# Reading an antibody interface on glutamyl-tRNA synthetase

The target, from a gammaproteobacterial glutamyl-tRNA synthetase: MARQPLEVVRDKLAAISDWTAENVHHAIQATADELEVGMGKVGMPLRVAVTGVGQSPALDVTVHAIGKSRSVDRINKALAFIAEREGQAS

The starting antibody Fv: VH: QVQLQESGPGLVKPSETLSLTCTVSGYSISNGDYWGWIRQPPGKGLEWIGSIYNGERINYNPSLKTRVTISVDTSKNQFSLKLSSVTAADTAVYYCARLPDLWNLPPNGDDDELNIWGQGTMVTVSS VL: QSALTQPPSASGSPGQSVTISCTGTSSDDVRINDVSWYQQHPGKAPKLMIYEVSERLSGVPDRFSGSKSGNTASLTVSGLQAEDEADYYCSSTTRNDRWVFGGGTKLTVL

Predicted structure:
Amino acid sequence: MARQPLEVVRDKLAAISDWTAENVHHAIQATADELEVGMGKVGMPLRVAVTGVGQSPALDVTVHAIGKSRSVDRINKALAFIAEREGQAS
Amino acid sequence: QVQLQESGPGLVKPSETLSLTCTVSGYSISNGDYWGWIRQPPGKGLEWIGSIYNGERINYNPSLKTRVTISVDTSKNQFSLKLSSVTAADTAVYYCARLPDLWNLPPNGDDDELNIWGQGTMVTVSS
Amino acid sequence: QSALTQPPSASGSPGQSVTISCTGTSSDDVRINDVSWYQQHPGKAPKLMIYEVSERLSGVPDRFSGSKSGNTASLTVSGLQAEDEADYYCSSTTRNDRWVFGGGTKLTVL
Repeated sequence: MARQPLEVVRDKLAAISDWTAENVHHAIQATADELEVGMGKVGMPLRVAVTGVGQSPALDVTVHAIGKSRSVDRINKALAFIAEREGQAS
Repeated sequence: QVQLQESGPGLVKPSETLSLTCTVSGYSISNGDYWGWIRQPPGKGLEWIGSIYNGERINYNPSLKTRVTISVDTSKNQFSLKLSSVTAADTAVYYCARLPDLWNLPPNGDDDELNIWGQGTMVTVSS
Repeated sequence: QSALTQPPSASGSPGQSVTISCTGTSSDDVRINDVSWYQQHPGKAPKLMIYEVSERLSGVPDRFSGSKSGNTASLTVSGLQAEDEADYYCSSTTRNDRWVFGGGTKLTVL
């Protein structure tokens, strides 16, 4: 289940005031640190959410190039999809 | 295929500056990874000297920070090490390496590109 | 001293299992959930075996396994073979983006 990593990383990305690849990288690290998981537990679901695939260039560079607004929108779409599947299972 | 190759003098006199260059082929050093210098004195362990992230941000081992400079030439896809005021304690094999950044898996899902070190170059500090 | 502590040596007979520990500080300085393991044979560059505690690279035999408990990561080599005789290093990053290698463990196959 990738819901919590996506929620936390979305919020940290949205809070970035200076949109740089370095600060995107830091937001991903801070998410992993907060959740006490390895970076891959955040990075894989984020990559799928923002690119639709499990393969892409370096994730922080990719998210930076996509832009803050579009990245947050794509994460929200992924979260809405997860919520629909959870509601249907209940 | 990604390859890393160290180059530079193998013999350096005490108090002088050790200077090495790592040439990277098959992958851009600006493409989101850590690229580092690591050394290993004969019969001893690995010591991280410093690294570059994404061709931009450079971090150094605090124990060497006053003597070390790492630089990047993105047009040549190279990064370099200068270590000033060397002594015999700086005699070691010096490696350049792609240091793994776990969320930055290769684009095709092939993980054998995560294990890329140069072959190493011995630098001896001697009068 | 390194922020990652390893025993200097370990040994086992062929077919046995050996576990090498890698202990970080109890502080938040070392990312124990991102520990990697390297194998180094004499005269060779280190070779990455395991990353993110337990993920084996392609081509690494499944008799090599990684685990974590608390602030200690472990590399276990089961079914010990002669070619496993090498130096083993754990590595991770700190929260201020510095890399750390453990002191290394010489594994001897008796």

The site combines helical residues, including His25, Gln29, Asp33, Met39 and Asp60, with loops around Val37 and Ala58. Antibody residues are marked heavy or light and numbered sequentially along each chain; all others belong to the target.

Every structure and effect on binding here comes from computation rather than experiment. Each candidate is compared with the reference, the best design so far.

## Heavy L105W and light N33L

Heavy Leu105 grazes Arg47, while light Asn33 hydrogen-bonds to the Glu36 backbone and rests on Val37. Do these substitutions hurt or help predicted binding?

Result: Neither, so the reference stays. Heavy Trp105 reaches Pro57 and Ala58, and light Leu33 keeps Val37 but loses the hydrogen bond. The gain and loss may cancel.

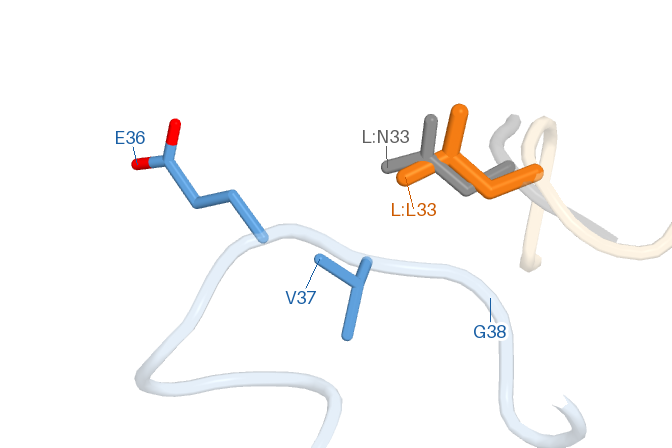
Light N33L near Glu36, Val37 and Gly38, with the old side chain gray, the new orange and the target blue. Dashes in these pictures mark polar contacts in a single prediction; a bond that most other predictions lack is treated as absent in the text.

## Heavy G32Y and light R31E

Heavy Gly32 lies at the edge of Ala58, Asp60 and Val61. Light Arg31 leans on Gln29 and forms a salt bridge with Asp33. Do these substitutions raise, lower or preserve predicted binding?

Result: They lower it sharply, leaving no reliable pose. A glutamate facing Asp33 could turn attraction into repulsion, though the tyrosine may contribute.

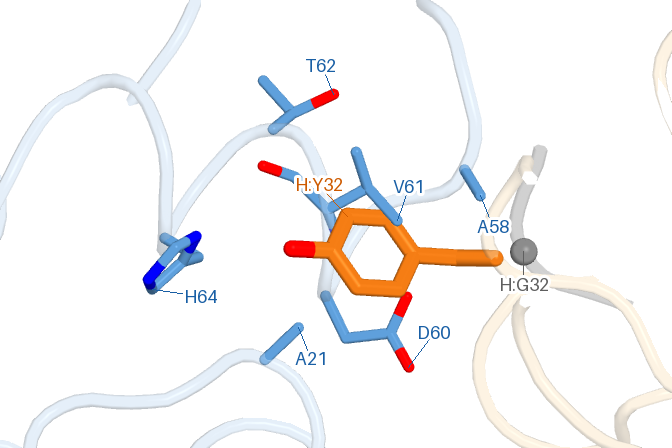
Heavy G32Y, overlaid on the reference pose, near Ala58, Asp60 and Val61.

## Heavy W103Y and L105F

Heavy Trp103 lies against His25, Met39 and Leu59, with a backbone hydrogen bond to Arg47, which heavy Leu105 only brushes. True or false: this pair strengthens predicted binding.

Result: False; it is essentially unchanged. Heavy Tyr103 adds Ile28 packing and hydrogen bonds to His25 and Asp60, while heavy Phe105 stays peripheral. The added contacts bring no evident benefit.

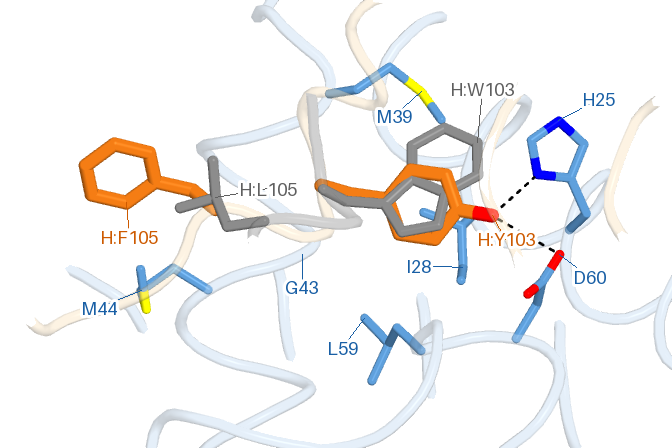
Heavy W103Y and L105F among His25, Ile28, Met39, Met44, Leu59 and Asp60.

## Light R31E and R95Y

Both light-chain arginines form salt bridges with Asp33. What do you predict for target engagement?

Result: Probably much weaker engagement, with no dependable pose. Removing both positive partners of Asp33 and adding a negative one is the likely cause.

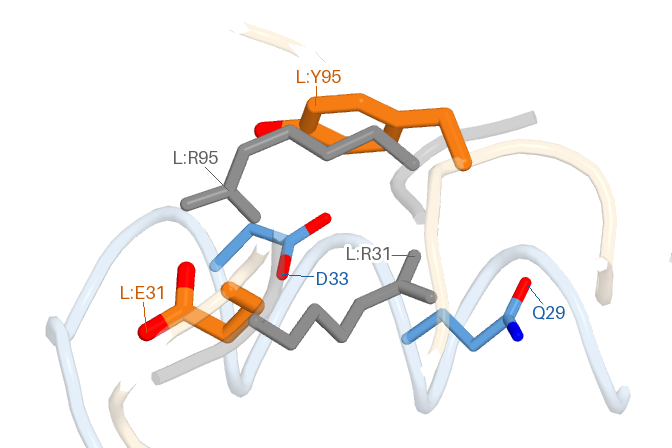
Light R31E and R95Y, overlaid on the reference pose, beside Gln29 and Asp33.

## Light D34F and D97P

Light Asp34 sits against Gly38 and Met39, hydrogen-bonding to the latter's backbone. Light Asp97 hydrogen-bonds to Gln29. In what direction, if any, does predicted binding move?

Result: Steeply downward, and the model cannot place the antibody with confidence. Neither new side chain can make those bonds, and proline may also distort its loop.

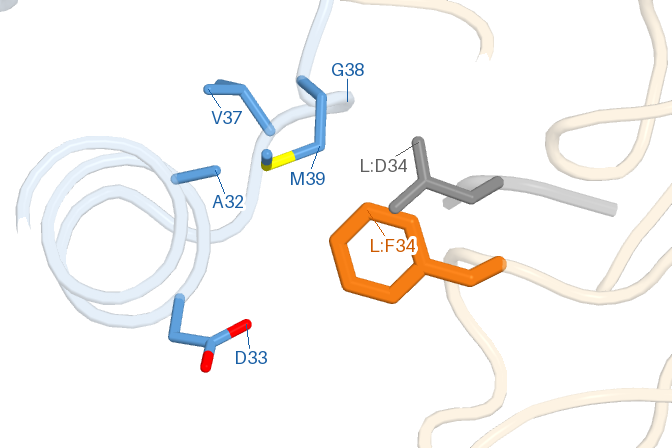
Light D34F near Val37, Gly38 and Met39.

## Heavy Y53N and N108R

Heavy Tyr53 packs against and hydrogen-bonds to both His25 and Asp60, while heavy Asn108 skims Gln55. If we make these substitutions, do we lose predicted affinity?

Result: No, it is about the same, and the reference stays. Heavy Asn53 only grazes Asp60, and heavy Arg108 remains marginal. The tyrosine seems more dispensable than its contacts suggest.

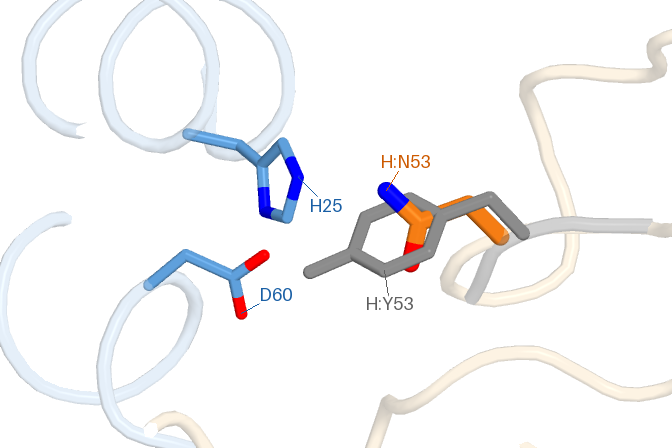
Heavy Y53N beside His25 and Asp60.

## Light R31A and N33R

Light Arg31 meets Gln29 and Asp33, and light Asn33 meets Glu36 and Val37. Say whether these substitutions hurt or help predicted binding.

Result: They hurt badly, and no trustworthy pose emerges. An arginine two positions along apparently cannot replace the original, or it causes trouble of its own.

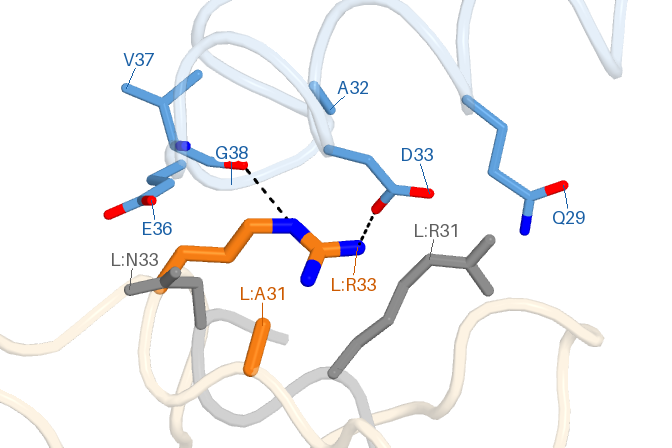
Light R31A and N33R near Gln29, Asp33, Glu36 and Val37.

## Heavy W103V

Consider valine in place of heavy Trp103, whose rings touch His25, Met39 and Leu59. Does it raise, lower or preserve predicted binding?

Result: It raises it, and this candidate becomes the reference. Heavy Val103 nestles against His25, Ile28 and Met39. Light Glu52 gains a salt bridge with Lys41 and a hydrogen bond to the Met39 backbone, so shedding bulk may let the light chain settle better.

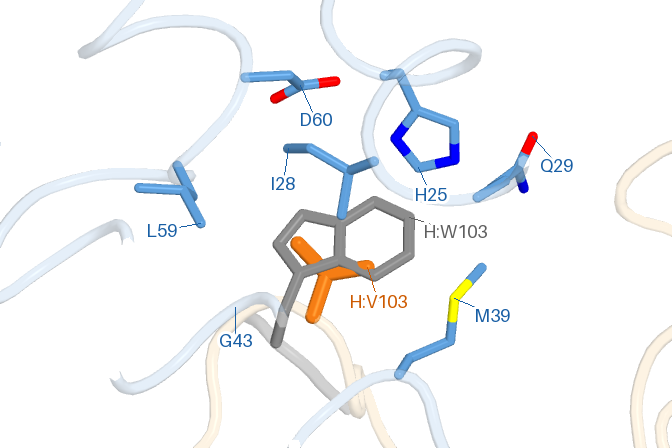
Heavy W103V among His25, Ile28, Met39 and Leu59.

## Heavy L105R

Heavy Leu105 now hydrogen-bonds to Arg47 through its own backbone. True or false: arginine here strengthens predicted binding.

Result: False; it hardly changes. Heavy Arg105 only brushes Met44 and Arg47, suggesting that this side chain contributes little.

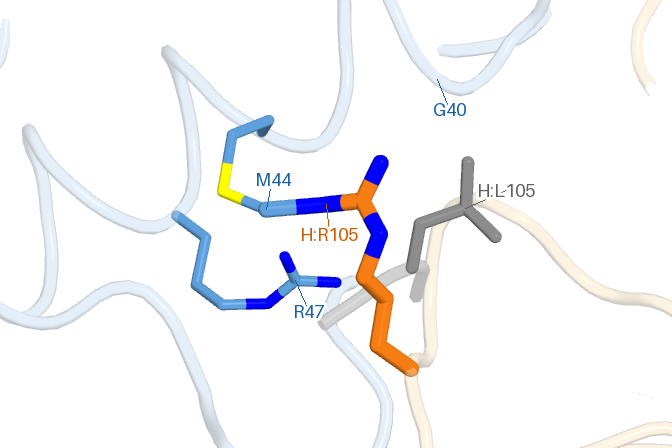
Heavy L105R near Gly40, Met44 and Arg47.

## Heavy N104L and light D34K

Heavy Asn104 rests on Ala58 and Leu59 and hydrogen-bonds to the Leu59 backbone. Light Asp34 bonds to the Met39 backbone. Predict the consequence for engagement.

Result: Probably weaker engagement. The pose shifts, heavy Leu104 merely grazes Arg47, and light Lys34 turns to Gln29. Losing both bonds to the target backbone may loosen the antibody's alignment.

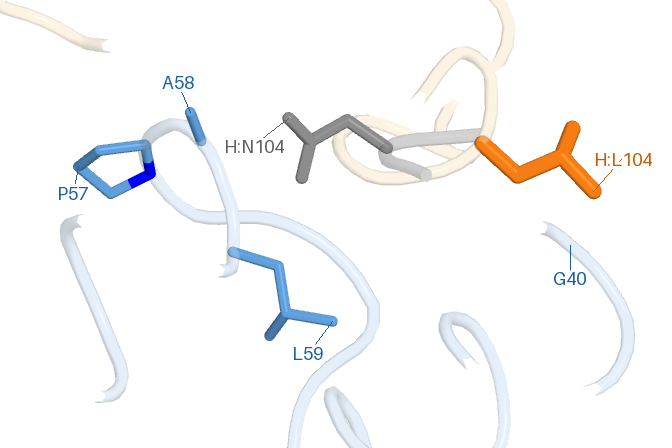
Heavy N104L near Pro57, Ala58 and Leu59.

## Heavy G32F and light E52H

Heavy Gly32 scarcely reaches Ala58. Light Glu52 touches Gly38, bonds to the Met39 and Gly40 backbones, and pairs with Lys41. Which way, if any, does predicted binding move?

Result: Upward, and both substitutions enter the reference. Heavy Phe32 covers Ala21 and Val61, whereas light His52 only rests on Gly40. The new hydrophobic packing plausibly outweighs the lost polar bonds, though neither substitution is tested alone.

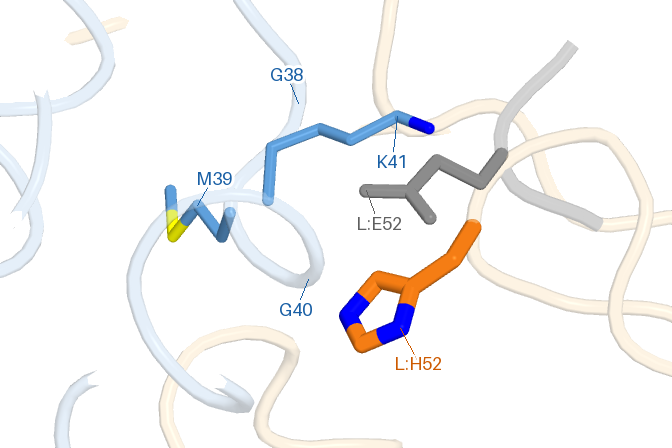
Light E52H beside Gly38, Met39, Gly40 and Lys41.

## Heavy L102W and L105Y

These heavy-chain leucines make only glancing contact with Met39 and Arg47, respectively. If we enlarge both, do we lose predicted affinity?

Result: Yes, it falls. Heavy Trp102 packs against Met39 and the heavy Tyr105 backbone bonds to Arg47, but heavy Pro106 and Pro107 lose Gln55. Since position 105 tolerates other large residues, the tryptophan may be what disturbs the loop.

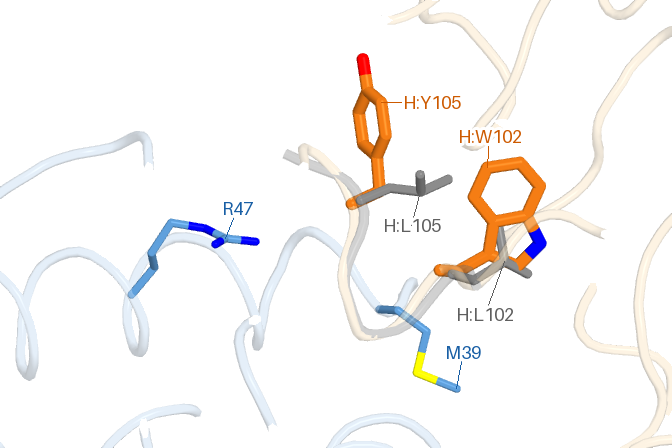
Heavy L102W and L105Y near Met39 and Arg47.

## Heavy V103E and light H52E

Heavy Val103 touches His25, Ile28, Gln29 and Met39, and light His52 lies on Gly40. Does this pair hurt or help predicted binding?

Result: It helps, and this candidate becomes the reference. Light Glu52 recovers its bonds to the target backbone and Lys41. Heavy Glu103 packs against Ile28, Met39 and Leu59 and hydrogen-bonds to His25 and the Asp60 backbone. It sits near Asp60's negative charge, which a new salt bridge from heavy Arg57 may offset. Either substitution could drive the gain.

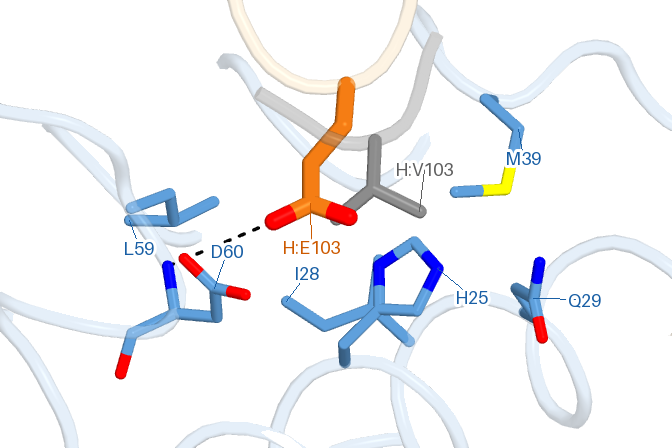
Heavy V103E among His25, Ile28, Met39, Leu59 and Asp60.

## Heavy R57Y

Heavy Arg57 lies against Glu22 and pairs with Asp60. Does tyrosine raise, lower or preserve predicted binding?

Result: It lowers it. Heavy Tyr57 finds no lasting contact, which suggests that this acidic patch favors a positive partner.

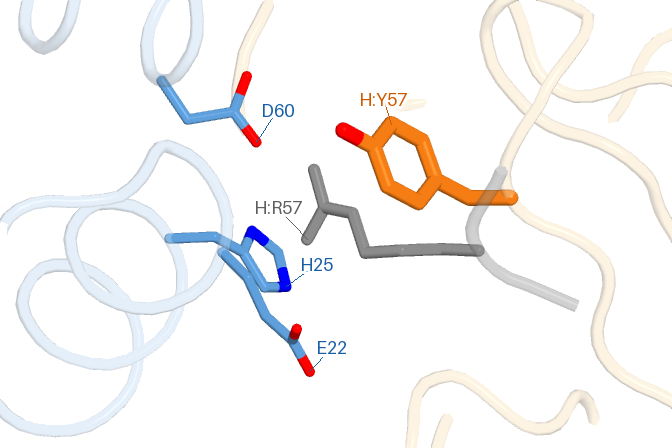
Heavy R57Y near Glu22, His25 and Asp60.

## Heavy Y53D and light R31E

Heavy Tyr53 packs against and hydrogen-bonds to Asp60, while light Arg31 rests on Gln29 and Asp33. True or false: these substitutions strengthen predicted binding.

Result: False; it gets far weaker, and the antibody adopts a different pose. Heavy Asp53 just skims Met39, and light Glu31 makes no stable contact. Both would bring negative charge toward target aspartates in the reference pose, so repulsion is plausible.

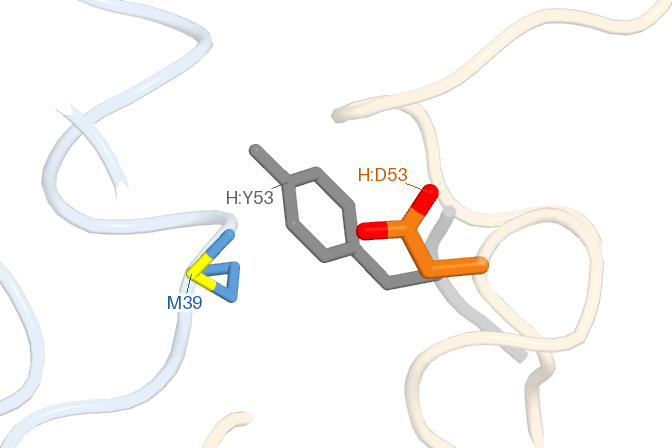
Heavy Y53D near Met39, with the reference antibody overlaid on the candidate's pose.

## What the target asks of a binder

The best design carries heavy G32F and W103E, with the light chain back at its starting sequence. Its interface is modelled with confidence, and its predicted binding is far better than at the start.

Its sequence: VH: QVQLQESGPGLVKPSETLSLTCTVSGYSISNFDYWGWIRQPPGKGLEWIGSIYNGERINYNPSLKTRVTISVDTSKNQFSLKLSSVTAADTAVYYCARLPDLENLPPNGDDDELNIWGQGTMVTVSS VL: QSALTQPPSASGSPGQSVTISCTGTSSDDVRINDVSWYQQHPGKAPKLMIYEVSERLSGVPDRFSGSKSGNTASLTVSGLQAEDEADYYCSSTTRNDRWVFGGGTKLTVL

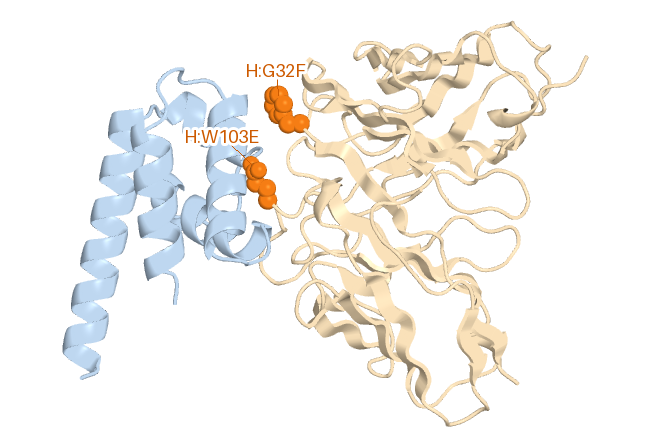
The final complex, with the target pale blue, the antibody pale orange and side chains that differ from the start as orange spheres.

The predictions favor positive charge near the target's acids: heavy Arg57 by Glu22 and Asp60, and light Arg31 by Asp33. Every candidate replacing light Arg31 fares far worse, although each carries a second substitution.

At heavy 103, between His25, Ile28 and Met39, they favor something slimmer than an aromatic ring, with glutamate supplying both packing and hydrogen bonds. They also support phenylalanine at heavy 32 against Val61, and polar side chains that reach exposed target backbone: heavy Asn104, light Asp34 and light Glu52. The evidence for glutamate, phenylalanine and these polar residues comes from paired substitutions.

Heavy 105 appears permissive and offers little to gain. The predictions argue against acids at light 31 or heavy 53, tyrosine at heavy 57, added bulk at heavy 102 and 105 together, and giving up the hydrogen bonds of light Asp34 and Asp97 at once.